# Designing a minibinder against a DUF2591 domain-containing protein

The target is a DUF2591 domain-containing protein from Burkholderiaceae.

Target sequence: MDAMSLKGAQLDYWVACAERQNGHAESDAIPTPPPAFSSDRALADAIIDREGIVVVLAVDAEFGNQYIAGAGPANAYGFPNASDGLWMGDGRLEAAMRCYVDRTFTPQRATD

Starting binder sequence: MEPKVEVEVGDDGKTYTIRIGKVVFIVKVPNPKDLSEEQLEELKKVAREFYKKYKDAMKKKFQ

Co-folded model of the target and the binder:
Amino acid sequence: MDAMSLKGAQLDYWVACAERQNGHAESDAIPTPPPAFSSDRALADAIIDREGIVVVLAVDAEFGNQYIAGAGPANAYGFPNASDGLWMGDGRLEAAMRCYVDRTFTPQRATD
Amino acid sequence: MEPKVEVEVGDDGKTYTIRIGKVVFIVKVPNPKDLSEEQLEELKKVAREFYKKYKDAMKKKFQ
Repeated sequence: MDAMSLKGAQLDYWVACAERQNGHAESDAIPTPPPAFSSDRALADAIIDREGIVVVLAVDAEFGNQYIAGAGPANAYGFPNASDGLWMGDGRLEAAMRCYVDRTFTPQRATD
Repeated sequence: MEPKVEVEVGDDGKTYTIRIGKVVFIVKVPNPKDLSEEQLEELKKVAREFYKKYKDAMKKKFQ
């Protein structure tokens, strides 16, 4: 699974899977369609705040605007910790949810 | 050669606007204050490090 390729309902589905994996789901069943985590601000912000995800806006003349998500807490100057990776999106919620999914399911963190 | 970094506190007093080359980062800070010379240099160092990671990520995305 490549979190950076996830969009819309597919991203929402994997966020729901991550919520269940991490013990935050209200039930064992994942709704069809999944909750709109990547487009509903209230749903996404609850995860963002709980998980300490930091999102930065990059206004880039070469590549256009990019939202960049990373691990928190932010340093004193508002940047995420980039050593674990950066996740990008066309919107704040998309970038943050890709970050959450990837950090939940990526094996590279299993080798601590 | 290190890129020049320009830092400005946003009009709402809750963000930094950080210019590095042709990229502007807008970062949310919990409690922005006037920075000492030492703090400003540390912010610029942090911003340069983040900029490098960002450019590497953008190269991979648009290869």

All structures here are computed models of the binder with its target, so every binding outcome is a prediction, not a measurement.

## F50L and Y54N

The first candidate makes two replacements in the binder's helix, F50L and Y54N, and is predicted to diminish binding sharply. F50 rests against the target's I68, F79, P80 and L86, and the smaller leucine no longer reaches I68. Y54 lies against target A58 and I68 and hydrogen-bonds to D60, whereas asparagine keeps I68 and bonds to Q66 instead. Removing both rings probably underfills a largely hydrophobic surface, though neither replacement can be blamed individually. The starting design remains the parent sequence.

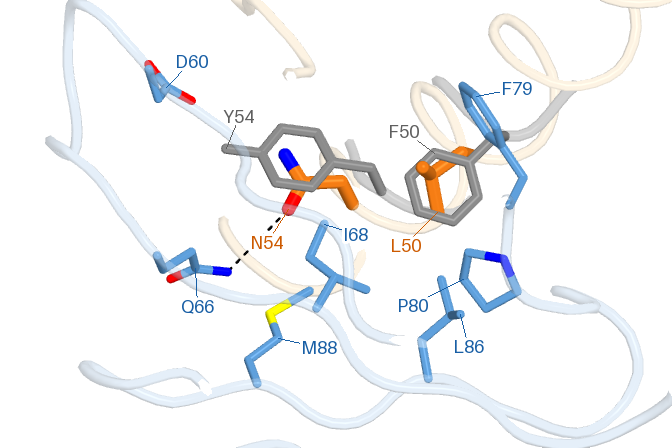
F50L and Y54N near target D60, Q66, I68, F79, P80 and L86, with old side chains in gray, new ones in orange and target residues in blue. These views use one predicted model apiece and draw its polar contacts as dashes; only those that persist from model to model count as bonds in the text.

## A57Y

Further along the helix, A57Y leaves predicted binding about the same. Alanine touches the target's M88, and the much larger tyrosine finds no additional partner. Meanwhile, the binder's K61 loses its hydrogen bond to target Q66. The ring seems to be tolerated without being useful, and it is not kept.

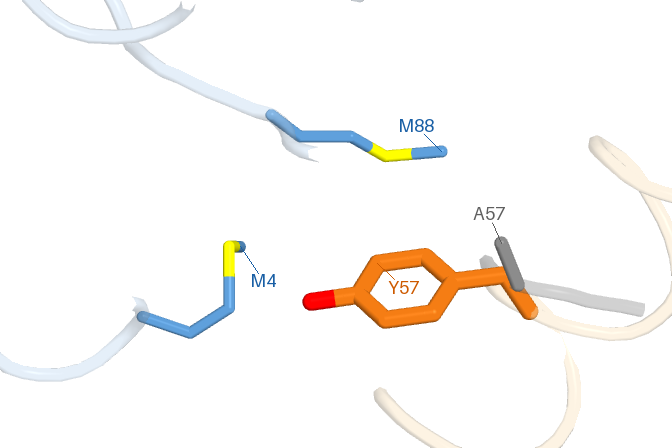
A57Y with target M4 and M88.

## M58I

The calculation favors M58I. Like methionine, isoleucine sits on the helix against target F63 and Q66. The differences appear nearby: binder F50 gains target V56 and binder Y54 gains Q66 and M88, although binder F25 slips off F79. A stiffer, branched side chain may help the helix settle against the target. This candidate becomes the parent sequence.

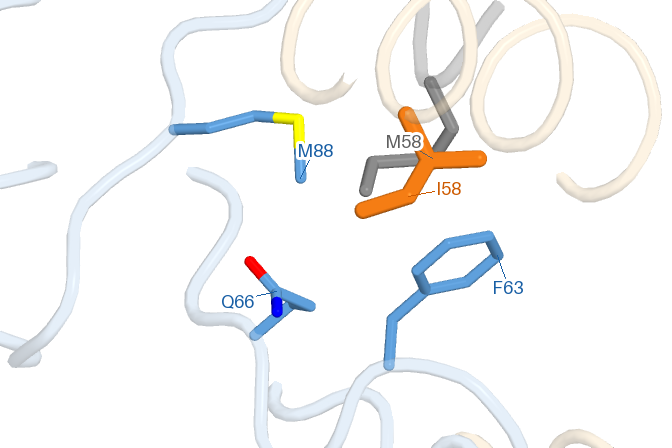
M58I beside target F63, Q66 and M88.

## V27T

V27T, in the binder's third strand, is predicted to boost binding. Threonine has nearly the shape of valine and preserves its contacts with target V56, G78 and F79, while adding a hydrogen bond to the backbone of Y77. Binder Y16 also meets Y77, and binder F25 returns to F79. The likely advantage is a hydroxyl that finds a partner without sacrificing fit. T27 joins I58 in the parent sequence.

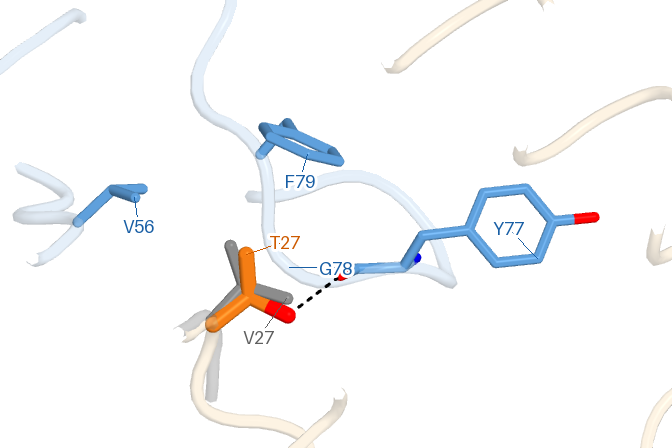
V27T among target V56, Y77, G78 and F79.

## L43M

The helix replacement L43M is disfavored by the calculation. Both side chains lie against target Y77, but with methionine the binder's E42 loses its hydrogen bond to that tyrosine, even as binder V46 comes into contact with it. The longer, more flexible chain may hold the ring less suitably for its polar partner. Leucine stays.

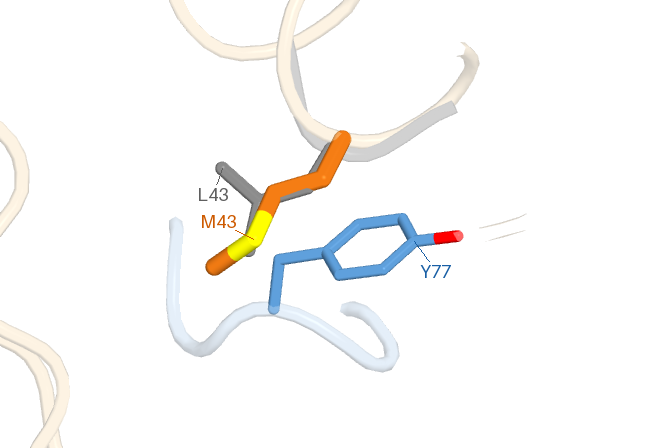
L43M next to target Y77.

## Y16V and T27H

Combining Y16V in the second strand with T27H in the third is predicted to diminish binding greatly. Y16 leans on target Y77, while valine makes no lasting contact with the target. Histidine still touches target V56, G78 and F79 but lacks threonine's bond to the Y77 backbone. The binder's F25, I26 and A57 also lose side-chain contacts. Both replacements loosen the hold on Y77, which may explain the result, but their shares cannot be separated. Neither is kept.

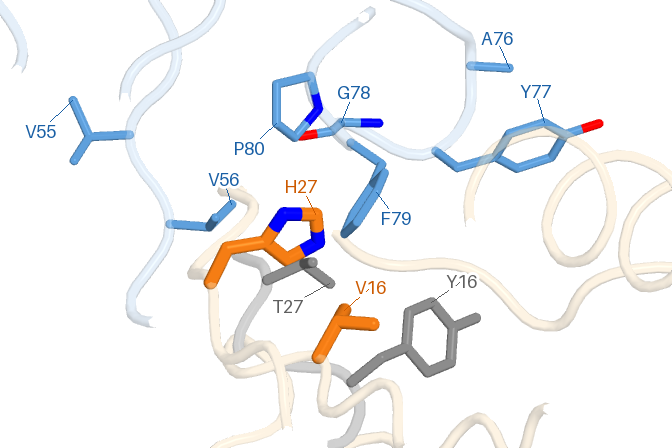
Y16V and T27H around target V56, Y77, G78 and F79.

## L35F

In a binder loop, L35F is predicted to diminish binding. Phenylalanine meets target Y77, as leucine does, but the surroundings rearrange. Binder Y16 leaves Y77, and binder T27 loses F79 and shifts its hydrogen bond from the backbone of Y77 to that of G78. The extra bulk may disturb a pocket that already fits, and the parent sequence stands.

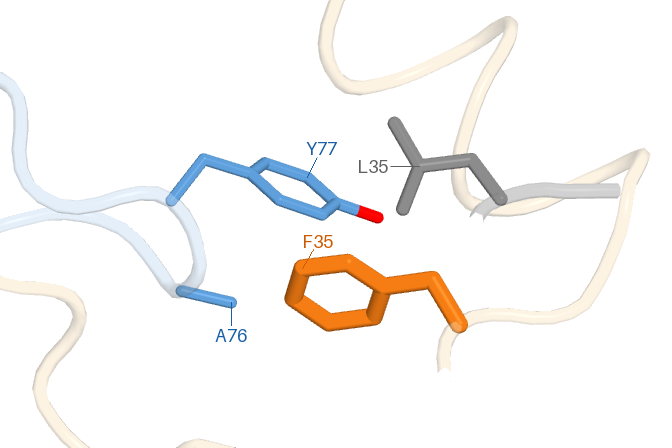
L35F near target A76 and Y77.

## A47P

The calculation disfavors A47P. Alanine faces target F79, and proline touches both F79 and Y77. However, the binder's Q39 and E42 lose their hydrogen bonds to Y77. Proline has no backbone NH to donate within a helix, so it plausibly distorts the stretch that carries these residues. Alanine is retained.

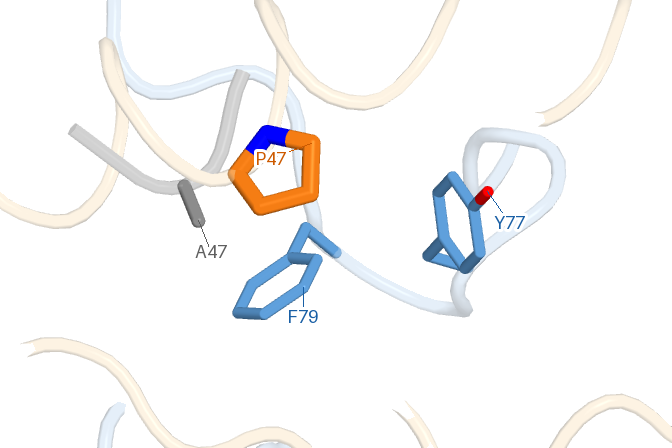
A47P against target Y77 and F79.

## I26V

Shortening a third-strand side chain with I26V has no clear effect on predicted binding. Either residue pairs backbone to backbone with the target's L57 and touches its side chain. Both are β-branched and suit a strand, so the extra carbon seems dispensable. The parent sequence keeps isoleucine.

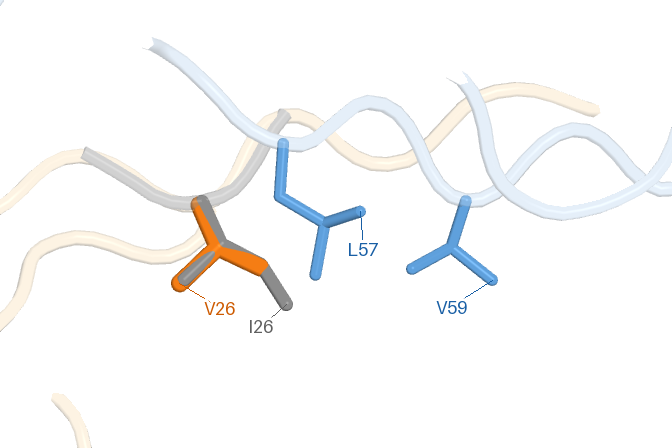
I26V alongside target L57 and V59.

## V46S and A57L

Two helix replacements, V46S and A57L, are together predicted to boost binding. Serine keeps valine's contact with target F79 and adds a hydrogen bond to N75. At binder position 57, alanine reaches only target M88, whereas leucine spans I68, L86 and M88. Binder V23 also gains target A58, and binder K53 gains L86.

A new polar bond and a better-filled hydrophobic patch are both plausible contributors, and this candidate cannot tell them apart. Both replacements enter the parent sequence, alongside T27 and I58.

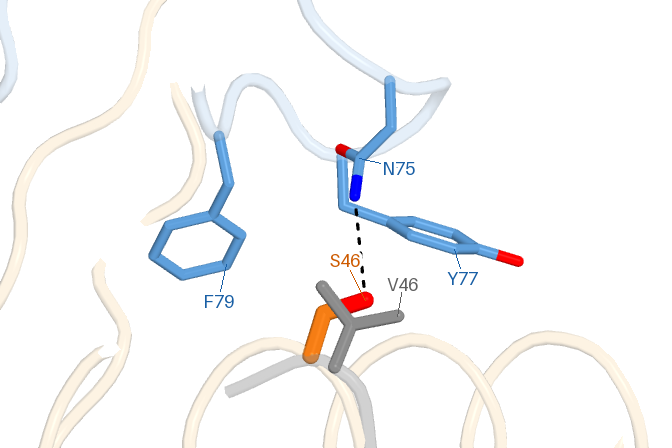
V46S with target N75, Y77 and F79.

## L35F with S46 and L57 present

Applied to the updated parent sequence, L35F is again disfavored by the calculation. Here the loop leucine only grazes target Y77, and phenylalanine makes fuller contact, but binder S46 loses its contact with F79. In both backgrounds, then, the ring seems to unsettle neighboring interactions by more than it contributes. L35 stays.

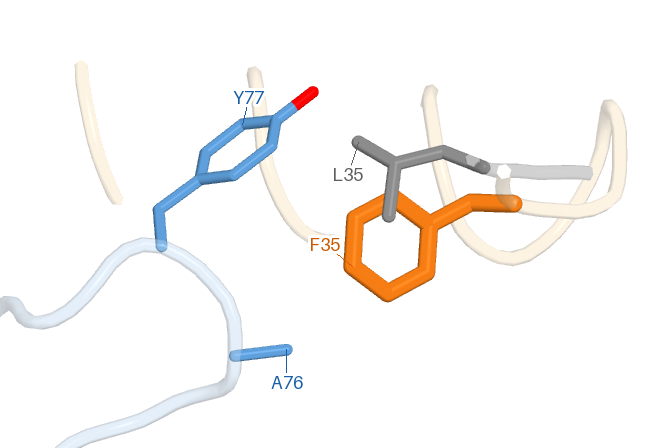
L35F near target A76 and Y77, with the old binder superimposed on the new pose.

## L57F

Enlarging the binder's L57 with L57F is predicted to diminish binding. Phenylalanine keeps target L86 and M88 but trades I68 for W87. Binder F50 loses target V56 and I68, and new contacts from binder K61 and F62 apparently do not compensate. Since tyrosine offered no advantage over alanine, a ring may simply fit this patch less well than leucine, which is retained.

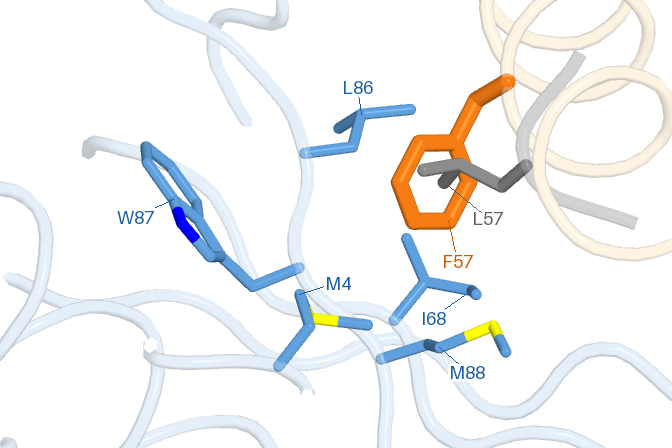
L57F among target I68, L86, W87 and M88.

## V24T

Predicted binding is essentially unchanged by V24T. This third-strand residue pairs with target V59 through its backbone, which threonine does equally well. Unlike the hydroxyl of binder T27, this one finds no partner on the target. The replacement is not carried forward.

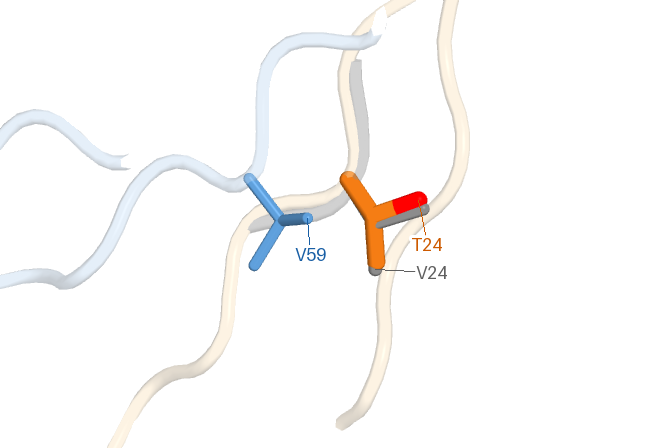
V24T beside target V59.

## F50V and F62H

The calculation strongly disfavors the helix pair F50V and F62H. F50 now spans target V56, I68, F79, P80 and L86, of which valine retains only F79. Histidine at binder position 62 still meets target F63, as phenylalanine does. The vacated space at position 50 is the more obvious suspect and echoes the candidate containing F50L, but neither replacement of F50 is made alone. Both phenylalanines stay.

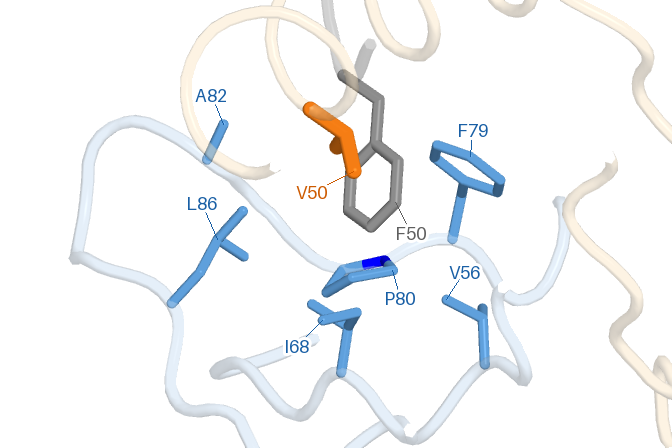
F50V facing target V56, I68, F79, P80 and L86.

## Q39E

The calculation is indifferent to Q39E. This helix residue hydrogen-bonds to target Y77 through its own backbone, and glutamate preserves that bond. The added charge appears to matter little, and the parent sequence keeps glutamine.

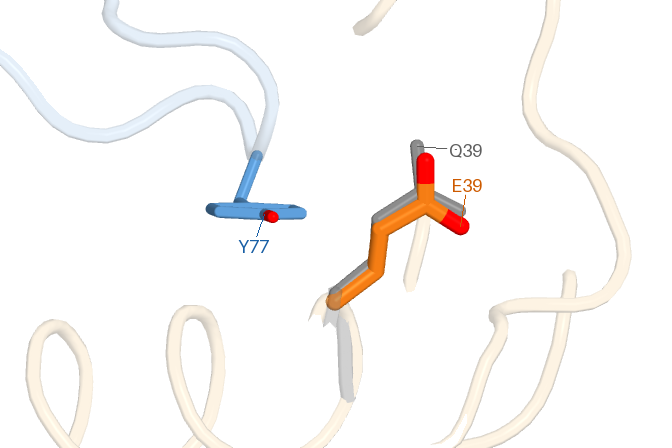
Q39E near target Y77.

## V23M

V23M, in the third strand, is predicted to diminish binding. Methionine keeps valine's contacts with target A58 and D60, but the adjacent binder K22 loses its backbone hydrogen bond to target A61. A longer side chain may pry open the end of the strand pairing. Valine is retained.

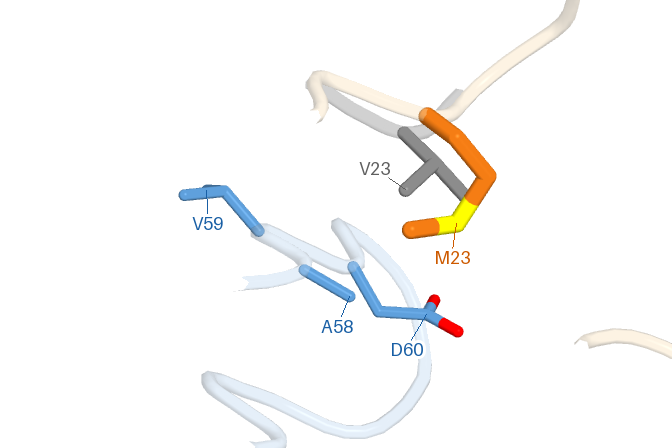
V23M against target A58, V59 and D60.

## V23Y and A47R

A candidate carrying V23Y and A47R is predicted to diminish binding substantially. Tyrosine touches target D60 but gives up valine's contact with A58, and the bond from binder K22 to target A61 disappears again. Arginine still meets target F79, as alanine does, yet binder E42 loses its bond to Y77 and binder S46 loses F79. Crowding at both sites is a reasonable inference, though the individual costs are unknown. Neither replacement is kept.

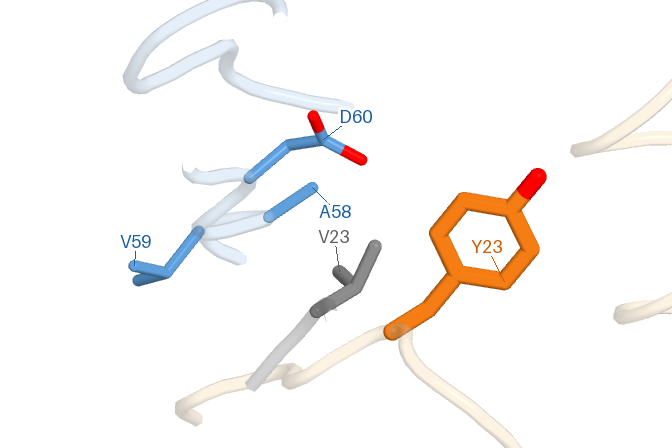
V23Y with target A58, V59 and D60.

## What the predictions favor for this target

The best design carries V27T, V46S, A57L and M58I. It is predicted to bind far better than the starting design, and its interface is modeled with confidence.

Final binder sequence: MEPKVEVEVGDDGKTYTIRIGKVVFITKVPNPKDLSEEQLEELKKSAREFYKKYKDLIKKKFQ

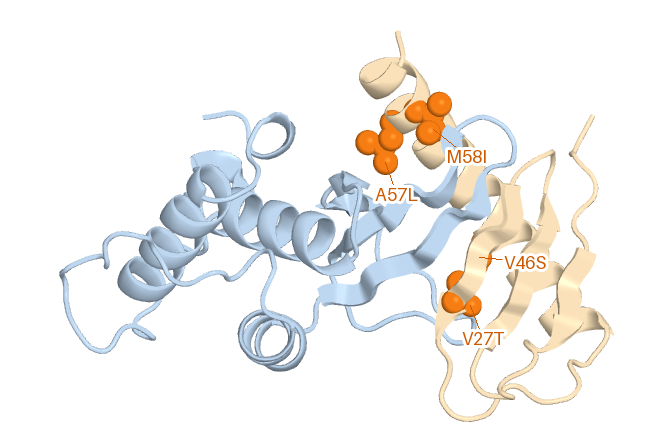
The final complex, with the target in pale blue, the binder in pale orange and side chains that differ from the start as orange spheres.

The predictions favor a binder that pairs a strand with the target and lays a helix across the neighboring hydrophobic surface. Binder positions 22, 24 and 26 supply backbone hydrogen bonds to target A61, V59 and L57. Conservative replacements at 24 and 26 are tolerated, while position 23 does best with compact valine.

On the helix, the favored designs keep aromatic F50 and Y54 over the patch around target I68, with F50 extending to F79 and L86 and Y54 bonding to D60. Branched aliphatic side chains suit the next positions: leucine at 57 against target I68, L86 and M88, and isoleucine at 58 against F63 and Q66.

The target's loop from N75 to F79 appears to reward small polar groups within close packing. Binder T27 bonds to the Y77 backbone, and binder S46 bonds to N75, although the serine's benefit is seen only together with A57L. The binder's Y16, E42 and L43 surround Y77, and its small A47 fits against F79.

The predictions argue against extra bulk at binder positions 23 and 35, methionine at 43, proline at 47 and phenylalanine in place of leucine at 57. Paired replacements also warn, with less certain blame, against shrinking Y16, F50 or Y54 and against histidine at 27 or arginine at 47. Overall, the calculation favors side chains that fill the available space or reach a polar partner while leaving their neighbors' hydrogen bonds intact.